Design review of a minibinder against ribosomal protein bL27

The target was bL27, a protein of the large subunit of the bacterial ribosome. The sequence used, which may cover only one domain, was: MSKTKQGGKTRQQSPRPGKRLGLKHFGGAQVTTGMILMRQRGTKIRPGTGVGLGRDHTMFALKSGTVTFKQKHSRQYITVN

The site spanned several strands and their adjoining loops. Against it lay a three-helix minibinder of 64 residues, which began as: GPPDEISPELREMLDDMGPEFVRRVRAVWEAEGTPKSFRRVLREILEAALPAWRAILRERRARQ

In silico complex, binder last:
Amino acid sequence: MSKTKQGGKTRQQSPRPGKRLGLKHFGGAQVTTGMILMRQRGTKIRPGTGVGLGRDHTMFALKSGTVTFKQKHSRQYITVN
Amino acid sequence: GPPDEISPELREMLDDMGPEFVRRVRAVWEAEGTPKSFRRVLREILEAALPAWRAILRERRARQ
């Protein structure tokens, strides 16, 4: 009956599907105005609707809403709807 | 003057962000259809993003 207090140390490692859903800024995340959505060194992800871009490639939410990634013409955009 | 005008710090932030940032704020303002003026919306967005901008500025100055 003694389950260890370190449940993660038992043989209950089935990390495949559940771990992939703990993402911080993938599609579906809720954000508020002013939150940093991502920082990148280049411009691989472009700002879409509801997203502002600073000079350091930092992208900010310009409104509250849900983060969505969209692809258009071989370019990926991050939006807040 | 009015207390909610763009403060000197927000003006520095606005200058640092550049004209694309302003264009994107205007697009949000137009799409929202809000009765707020553009200036009010811009100020609110700048104020909301100010802590993040300050952190970025500190990083930038430490590198230079």
């Amino acid at each position: 009956m003694s389950k260890t207090k370190q449940g993660g140390k038992t043989r209950q490692q089935s990390p495949r599907p559940g771990k992939r859903l703990g993402l911080k800024h993938f599609g579906g995340a809720q954000v508020t105005t002013g939150m940093i959505l991502m920082r990148q060194r280049g411009t691989k992800i472009r700002p879409g609707t509801g997203v502002g871009l600073g000079r350091d490639h930092t992208m900010f939410a310009l409104k509250s809403g849900t983060v969505t990634f969209k692809q258009k013409h071989s370019r990926q955009y991050i939006t807040v709807n | 003057g009015p207390p909610d005008e763009i403060s000197p710090e927000l003006r520095e932030m606005l200058d640092d962000m550049g004209p694309e940032f302003v264009r994107r704020v205007r697009a949000v303002w137009e799409a929202e259809g809000t009765p707020k003026s553009f200036r009010r919306v811009l100020r609110e967005i700048l104020e909301a993003a100010l802590p993040a901008w300050r952190a970025i500025l500190r990083e930038r100055r430490a590198r230079q």

The target offered nonpolar surface at Ile36, Pro47, Phe60 and Leu62, together with Thr33, Thr58 and several glycines. Its charged residues there were Arg39, Arg55, Asp56 and Lys63. All structures and binding outcomes here were computed, and none was measured. Each candidate was built on and compared with the current lead, the best design up to that point.

The first candidate carried Ala52→Leu in helix 3, where the alanine rested against target Ile36 and Phe60. What followed for predicted binding was severe impairment. The variant had no reliable placement on the target, which suggested that a space suited to a methyl group could not take a branched leucine.

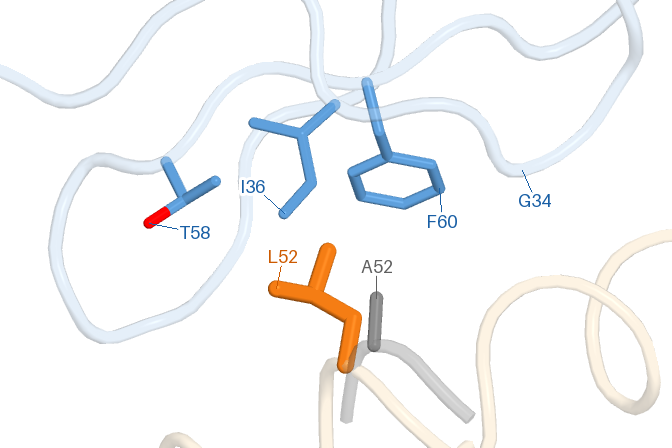
Ala52→Leu beside target Gly34, Ile36, Thr58 and Phe60, with the old side chain gray, the new one orange and target residues blue. Dashes in these pictures mark polar contacts in a single prediction; the text goes by what most predictions agree on, which may be fewer bonds.

Ala48→Thr altered the alanine one turn earlier, which lay against target Thr33. This variant's predicted affinity sank far below that of the starting design, and its position on the target was uncertain. Threonine branches close to the backbone and is less favorable in a helix than alanine, so it may have crowded the contact or weakened helix 3.

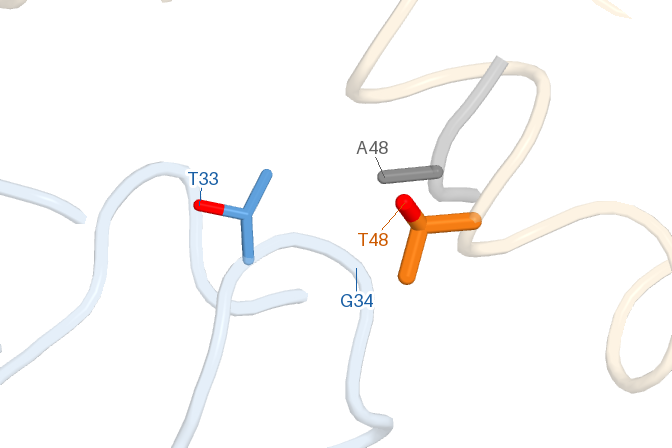
Ala48→Thr with target Thr33 and Gly34.

Leu57→Arg replaced a helix 3 leucine that had no lasting contact with the target. For this mutation, modelled binding was higher, and the candidate became the current lead. Arg57 made no lasting contact either, so the interface did not explain the gain. A charged side chain may simply have suited that part of the binder better.

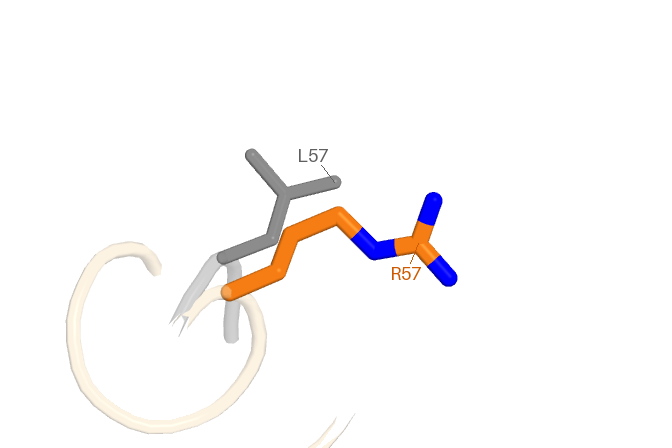
Leu57→Arg, with no target residue near enough to draw.

Arg60→Tyr, made with Arg57 now in place, removed a helix 3 positive charge that sat near the similarly charged target Arg55. According to the prediction, it lowered affinity sharply. Tyr60 leaned against target Asp56. Relieving a repulsion would ordinarily help, so the contacts left this result unexplained, although the arginine might have offered a longer-range attraction to Asp56.

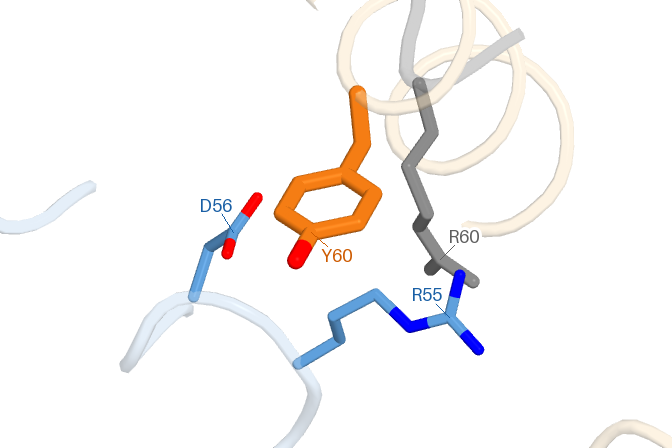
Arg60→Tyr with target Arg55 and Asp56.

The next candidate combined Arg24→Tyr/Ile45→Leu. In helix 2, Arg24 lay against target Pro47 and hydrogen-bonded to its backbone, while Ile45 in helix 3 touched target Thr33 and Leu62. Relative to the current lead, predicted binding deteriorated greatly, and no dependable complex emerged. A rigid tyrosine may have been unable to reproduce arginine's reach to the backbone, but the altered branching at position 45 could also have contributed.

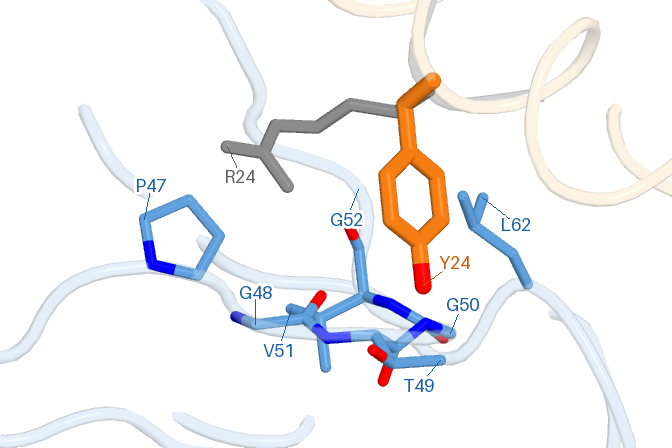
Arg24→Tyr near target Pro47, Gly48 and Leu62, with the variant laid onto the earlier design's pose.

Asp16→Arg/Arg24→Tyr paired the same change at the Pro47 contact with a charge reversal in helix 1, where Asp16 touched target Arg55 and formed a salt bridge with it. The expected consequence for binding was heavy impairment. The binder could not be placed with confidence. Setting one arginine opposite another plausibly turned attraction into repulsion, though Tyr24 was never tested alone and the blame could not be divided.

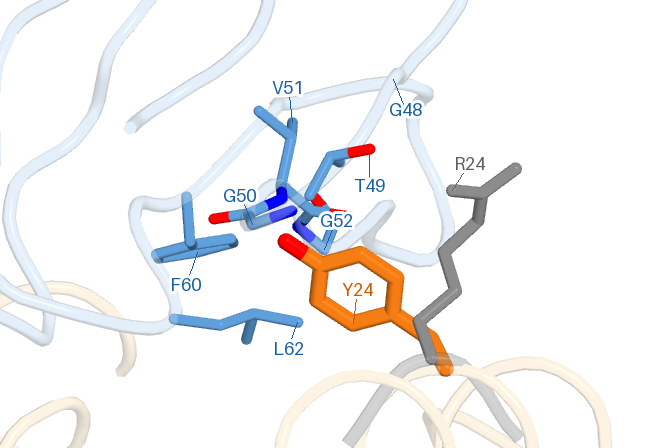
Arg24→Tyr near target Gly48, Phe60 and Leu62, with this variant superimposed on the earlier design's pose.

Met17→His/Glu59→Leu changed a helix 1 methionine that lay on target Phe60 and a helix 3 glutamate that formed a salt bridge with target Arg39. The variant's computed affinity fell well below the current lead's, with no trustworthy bound arrangement. Histidine is more polar and less pliable than methionine, and leucine cannot pair with a charge, so either mutation could have cost a useful interaction.

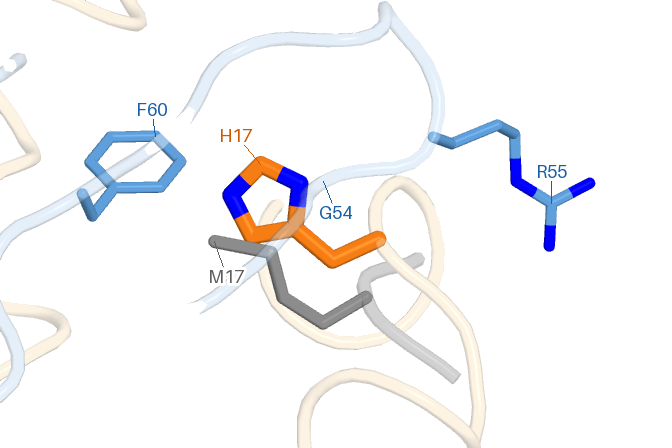
Met17→His with target Gly54, Arg55 and Phe60.

Ile56→Arg put a long, charged side chain where the helix 3 isoleucine met target Thr58. For this candidate, predicted binding was lower. Arg56 formed a salt bridge with target Asp56 but also approached target Arg39, while binder Arg60 no longer sat near target Arg55. The new ion pair apparently did not repay the repulsion from Arg39 and the lost packing at Thr58.

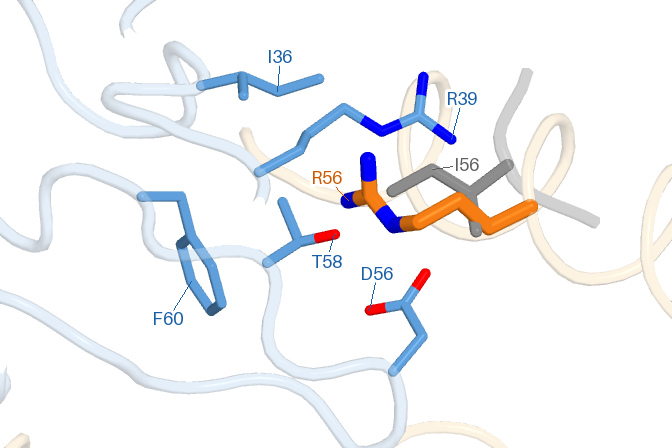
Ile56→Arg among target Ile36, Arg39, Asp56, Thr58 and Phe60.

Glu59→Lys reversed the charge of the residue paired with target Arg39, this time with no accompanying mutation. In the model, it reduced affinity for the target. Lys59 remained near Arg39, leaving two positive charges where the salt bridge had been. This supported a preference for an acidic side chain here, consistent with the earlier candidate that contained Leu59.

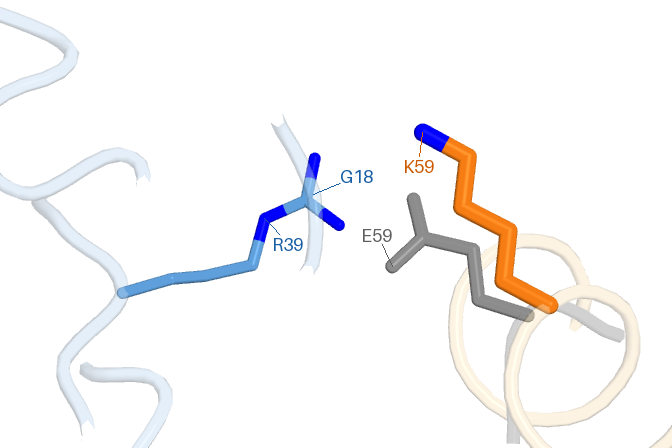
Glu59→Lys with target Gly18 and Arg39, the old binder laid onto the new pose.

Phe21→Val shortened the helix 2 residue whose ring pressed against target Leu62. Compared with the current lead, modelled binding deteriorated steeply, and the variant found no well-defined position. Valine was still nonpolar but probably too short to span the gap, which suggested that hydrophobic character alone was not enough at this position.

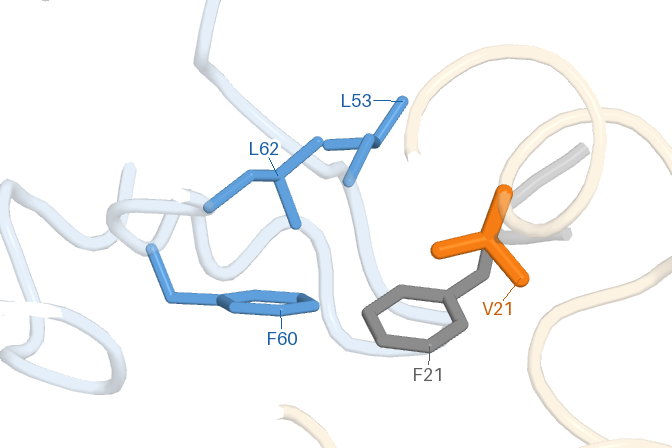
Phe21→Val with target Leu53, Phe60 and Leu62.

Leu14→Ala trimmed a helix 1 residue that had no consistent contact with the target. The predicted result was enhanced binding, and Ala14 joined Arg57 in the current lead. The alanine also stayed out of the interface, but binder Phe21 now reached target Gly52, and binder Ala49 reached target Gly34. Removing bulk may have let the helices settle closer to these glycines, which have no side chains to hold a partner away.

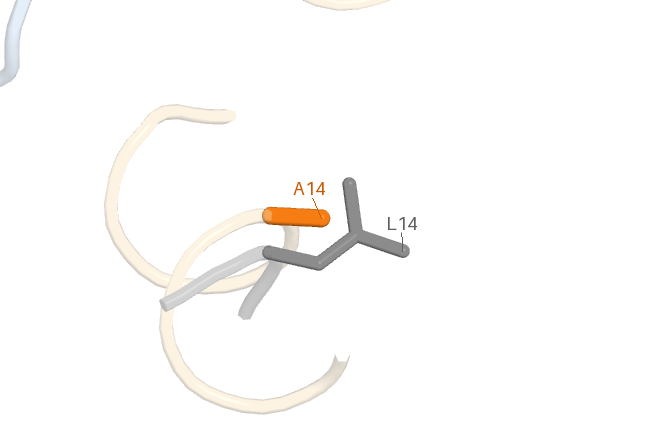
Leu14→Ala, with no target residue within drawing distance.

Ala49→Gly/Ala52→Arg changed two helix 3 alanines, the first lying against target Gly34 and Phe60 and the second against target Ile36. The variant's expected affinity dropped far beneath that of the current lead, and no convincing complex formed. Glycine removes a packing methyl group and tends to loosen helices, while arginine brought bulk and charge to a nonpolar patch. Crowding at position 52 would fit the leucine result, but the two effects were not separated.

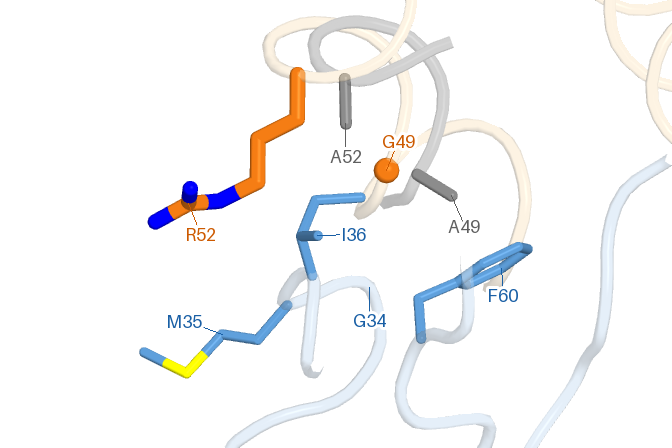
Ala49→Gly/Ala52→Arg with target Gly34, Met35, Ile36 and Phe60.

Ile6→Leu/Val25→Ala involved a loop residue with no regular target contact and a helix 2 valine that touched target Leu62. For this pair, computed binding was higher, and both mutations were carried into the current lead. Leu6 made no regular contact, Ala25 only grazed Leu62, and binder Ile45 lost its own contact with that leucine. Reduced contact did not account for the gain. Alanine's preference for helices may have helped, but neither mutation could be credited individually.

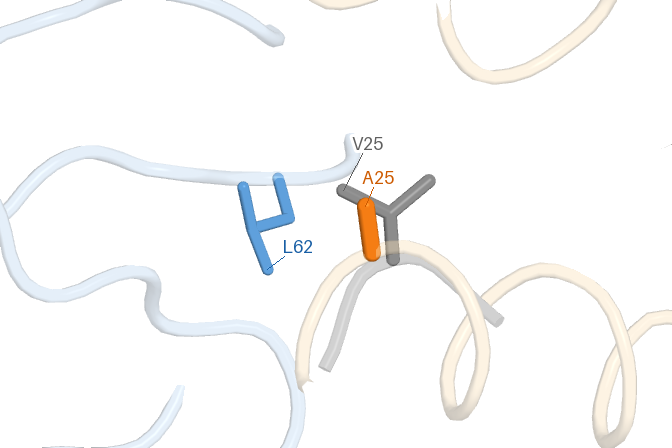
Val25→Ala with target Leu62.

Glu20→Leu/Ala52→Leu replaced a helix 2 glutamate that just brushed target Pro47 and Leu53, along with the alanine on target Ile36. By the prediction, the pair lowered affinity greatly, leaving the binding geometry unresolved. Leu52 had done similar damage by itself in the starting design, so it was the likelier cause, and little could be concluded about Leu20.

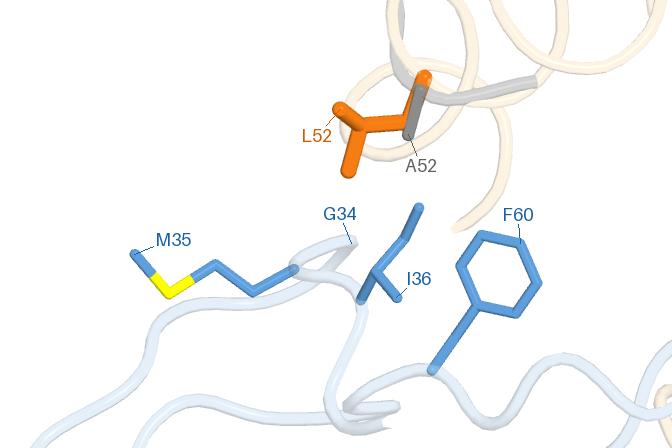
Ala52→Leu with target Gly34, Met35, Ile36 and Phe60.

Arg24→His/Val28→Ile altered adjacent turns of helix 2. Arg24 rested on target Pro47 and hydrogen-bonded to the backbone of Pro47 and Gly48, while Val28 touched target Leu62. Against the current lead, predicted binding deteriorated severely, and the binder had no secure placement. Histidine was probably too short to keep those hydrogen bonds, and the larger isoleucine may have crowded Leu62. Either could have been responsible.

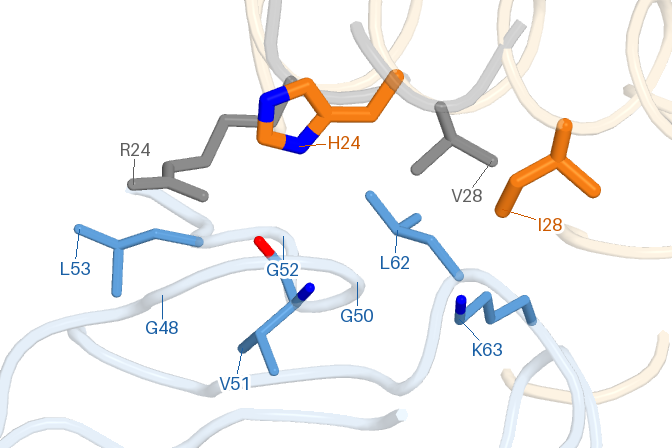
Arg24→His/Val28→Ile near target Gly48, Gly50, Leu62 and Lys63.

Phe21→Asn exchanged the aromatic ring, which by then touched target Gly52, Phe60 and Leu62, for a small amide. What followed in the model was a large impairment of binding. Asn21 kept the Gly52 contact and hydrogen-bonded to the backbone of target Leu53, but it no longer reached Phe60 or Leu62. Binder Asp15 also lost a backbone hydrogen bond to target Arg55. As with valine, the likely cost was the missing broad nonpolar surface, for which a new hydrogen bond did not compensate.

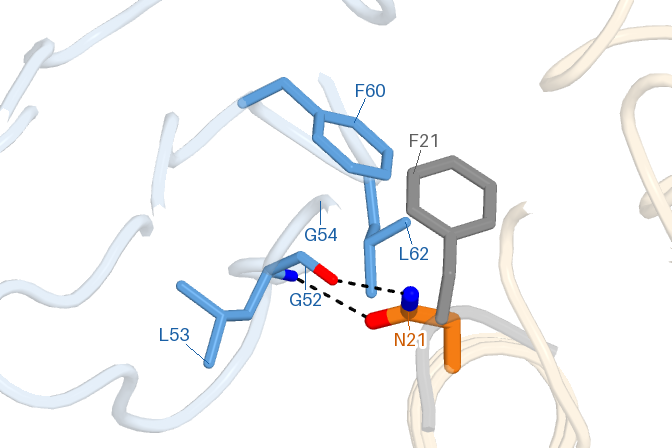
Phe21→Asn among target Gly52, Leu53, Gly54, Phe60 and Leu62.

The best design overall carried Ile6→Leu/Leu14→Ala/Val25→Ala/Leu57→Arg. It was predicted to bind far better than the starting design, and its interface was modelled with confidence. Its sequence was: GPPDELSPELREMADDMGPEFVRRARAVWEAEGTPKSFRRVLREILEAALPAWRAIRRERRARQ

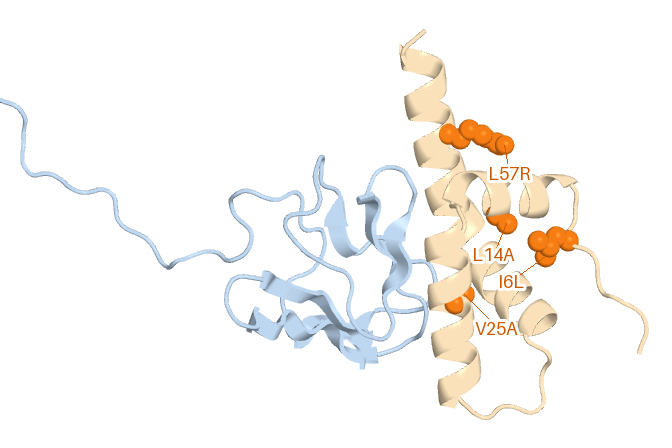
The whole final complex, with the target pale blue, the binder pale orange and the side chains that differ from the start as orange spheres.

The predictions favored a binder that covered target Phe60 and Leu62 with nonpolar side chains. The clearest need there was a large one at position 21, where phenylalanine outperformed both valine and asparagine. Met17 and Val28 completed that patch, though neither was changed alone. Along helix 3, the predictions favored alanine at positions 48 and 52, and less certainly at 49, for a close approach to target Thr33, Gly34, Ile36 and Phe60. Binder Ile45 and Ile56 flanked these alanines, meeting target Thr33 and Thr58 respectively.

Around this center, the favored design kept an acidic Glu59 opposite target Arg39, and backbone hydrogen bonds linking Asp15 and Asp16 to target Arg55. It also kept the long donor Arg24 at the backbone of target Pro47 and Gly48, although that evidence came only from paired mutations. The predictions argued against added bulk at binder positions 48 and 52, a smaller residue at 21, positive charge at 56 or 59, and tyrosine at 60. Every predicted gain left the main contact residues intact and included a change outside the interface, once together with a smaller side chain at position 25.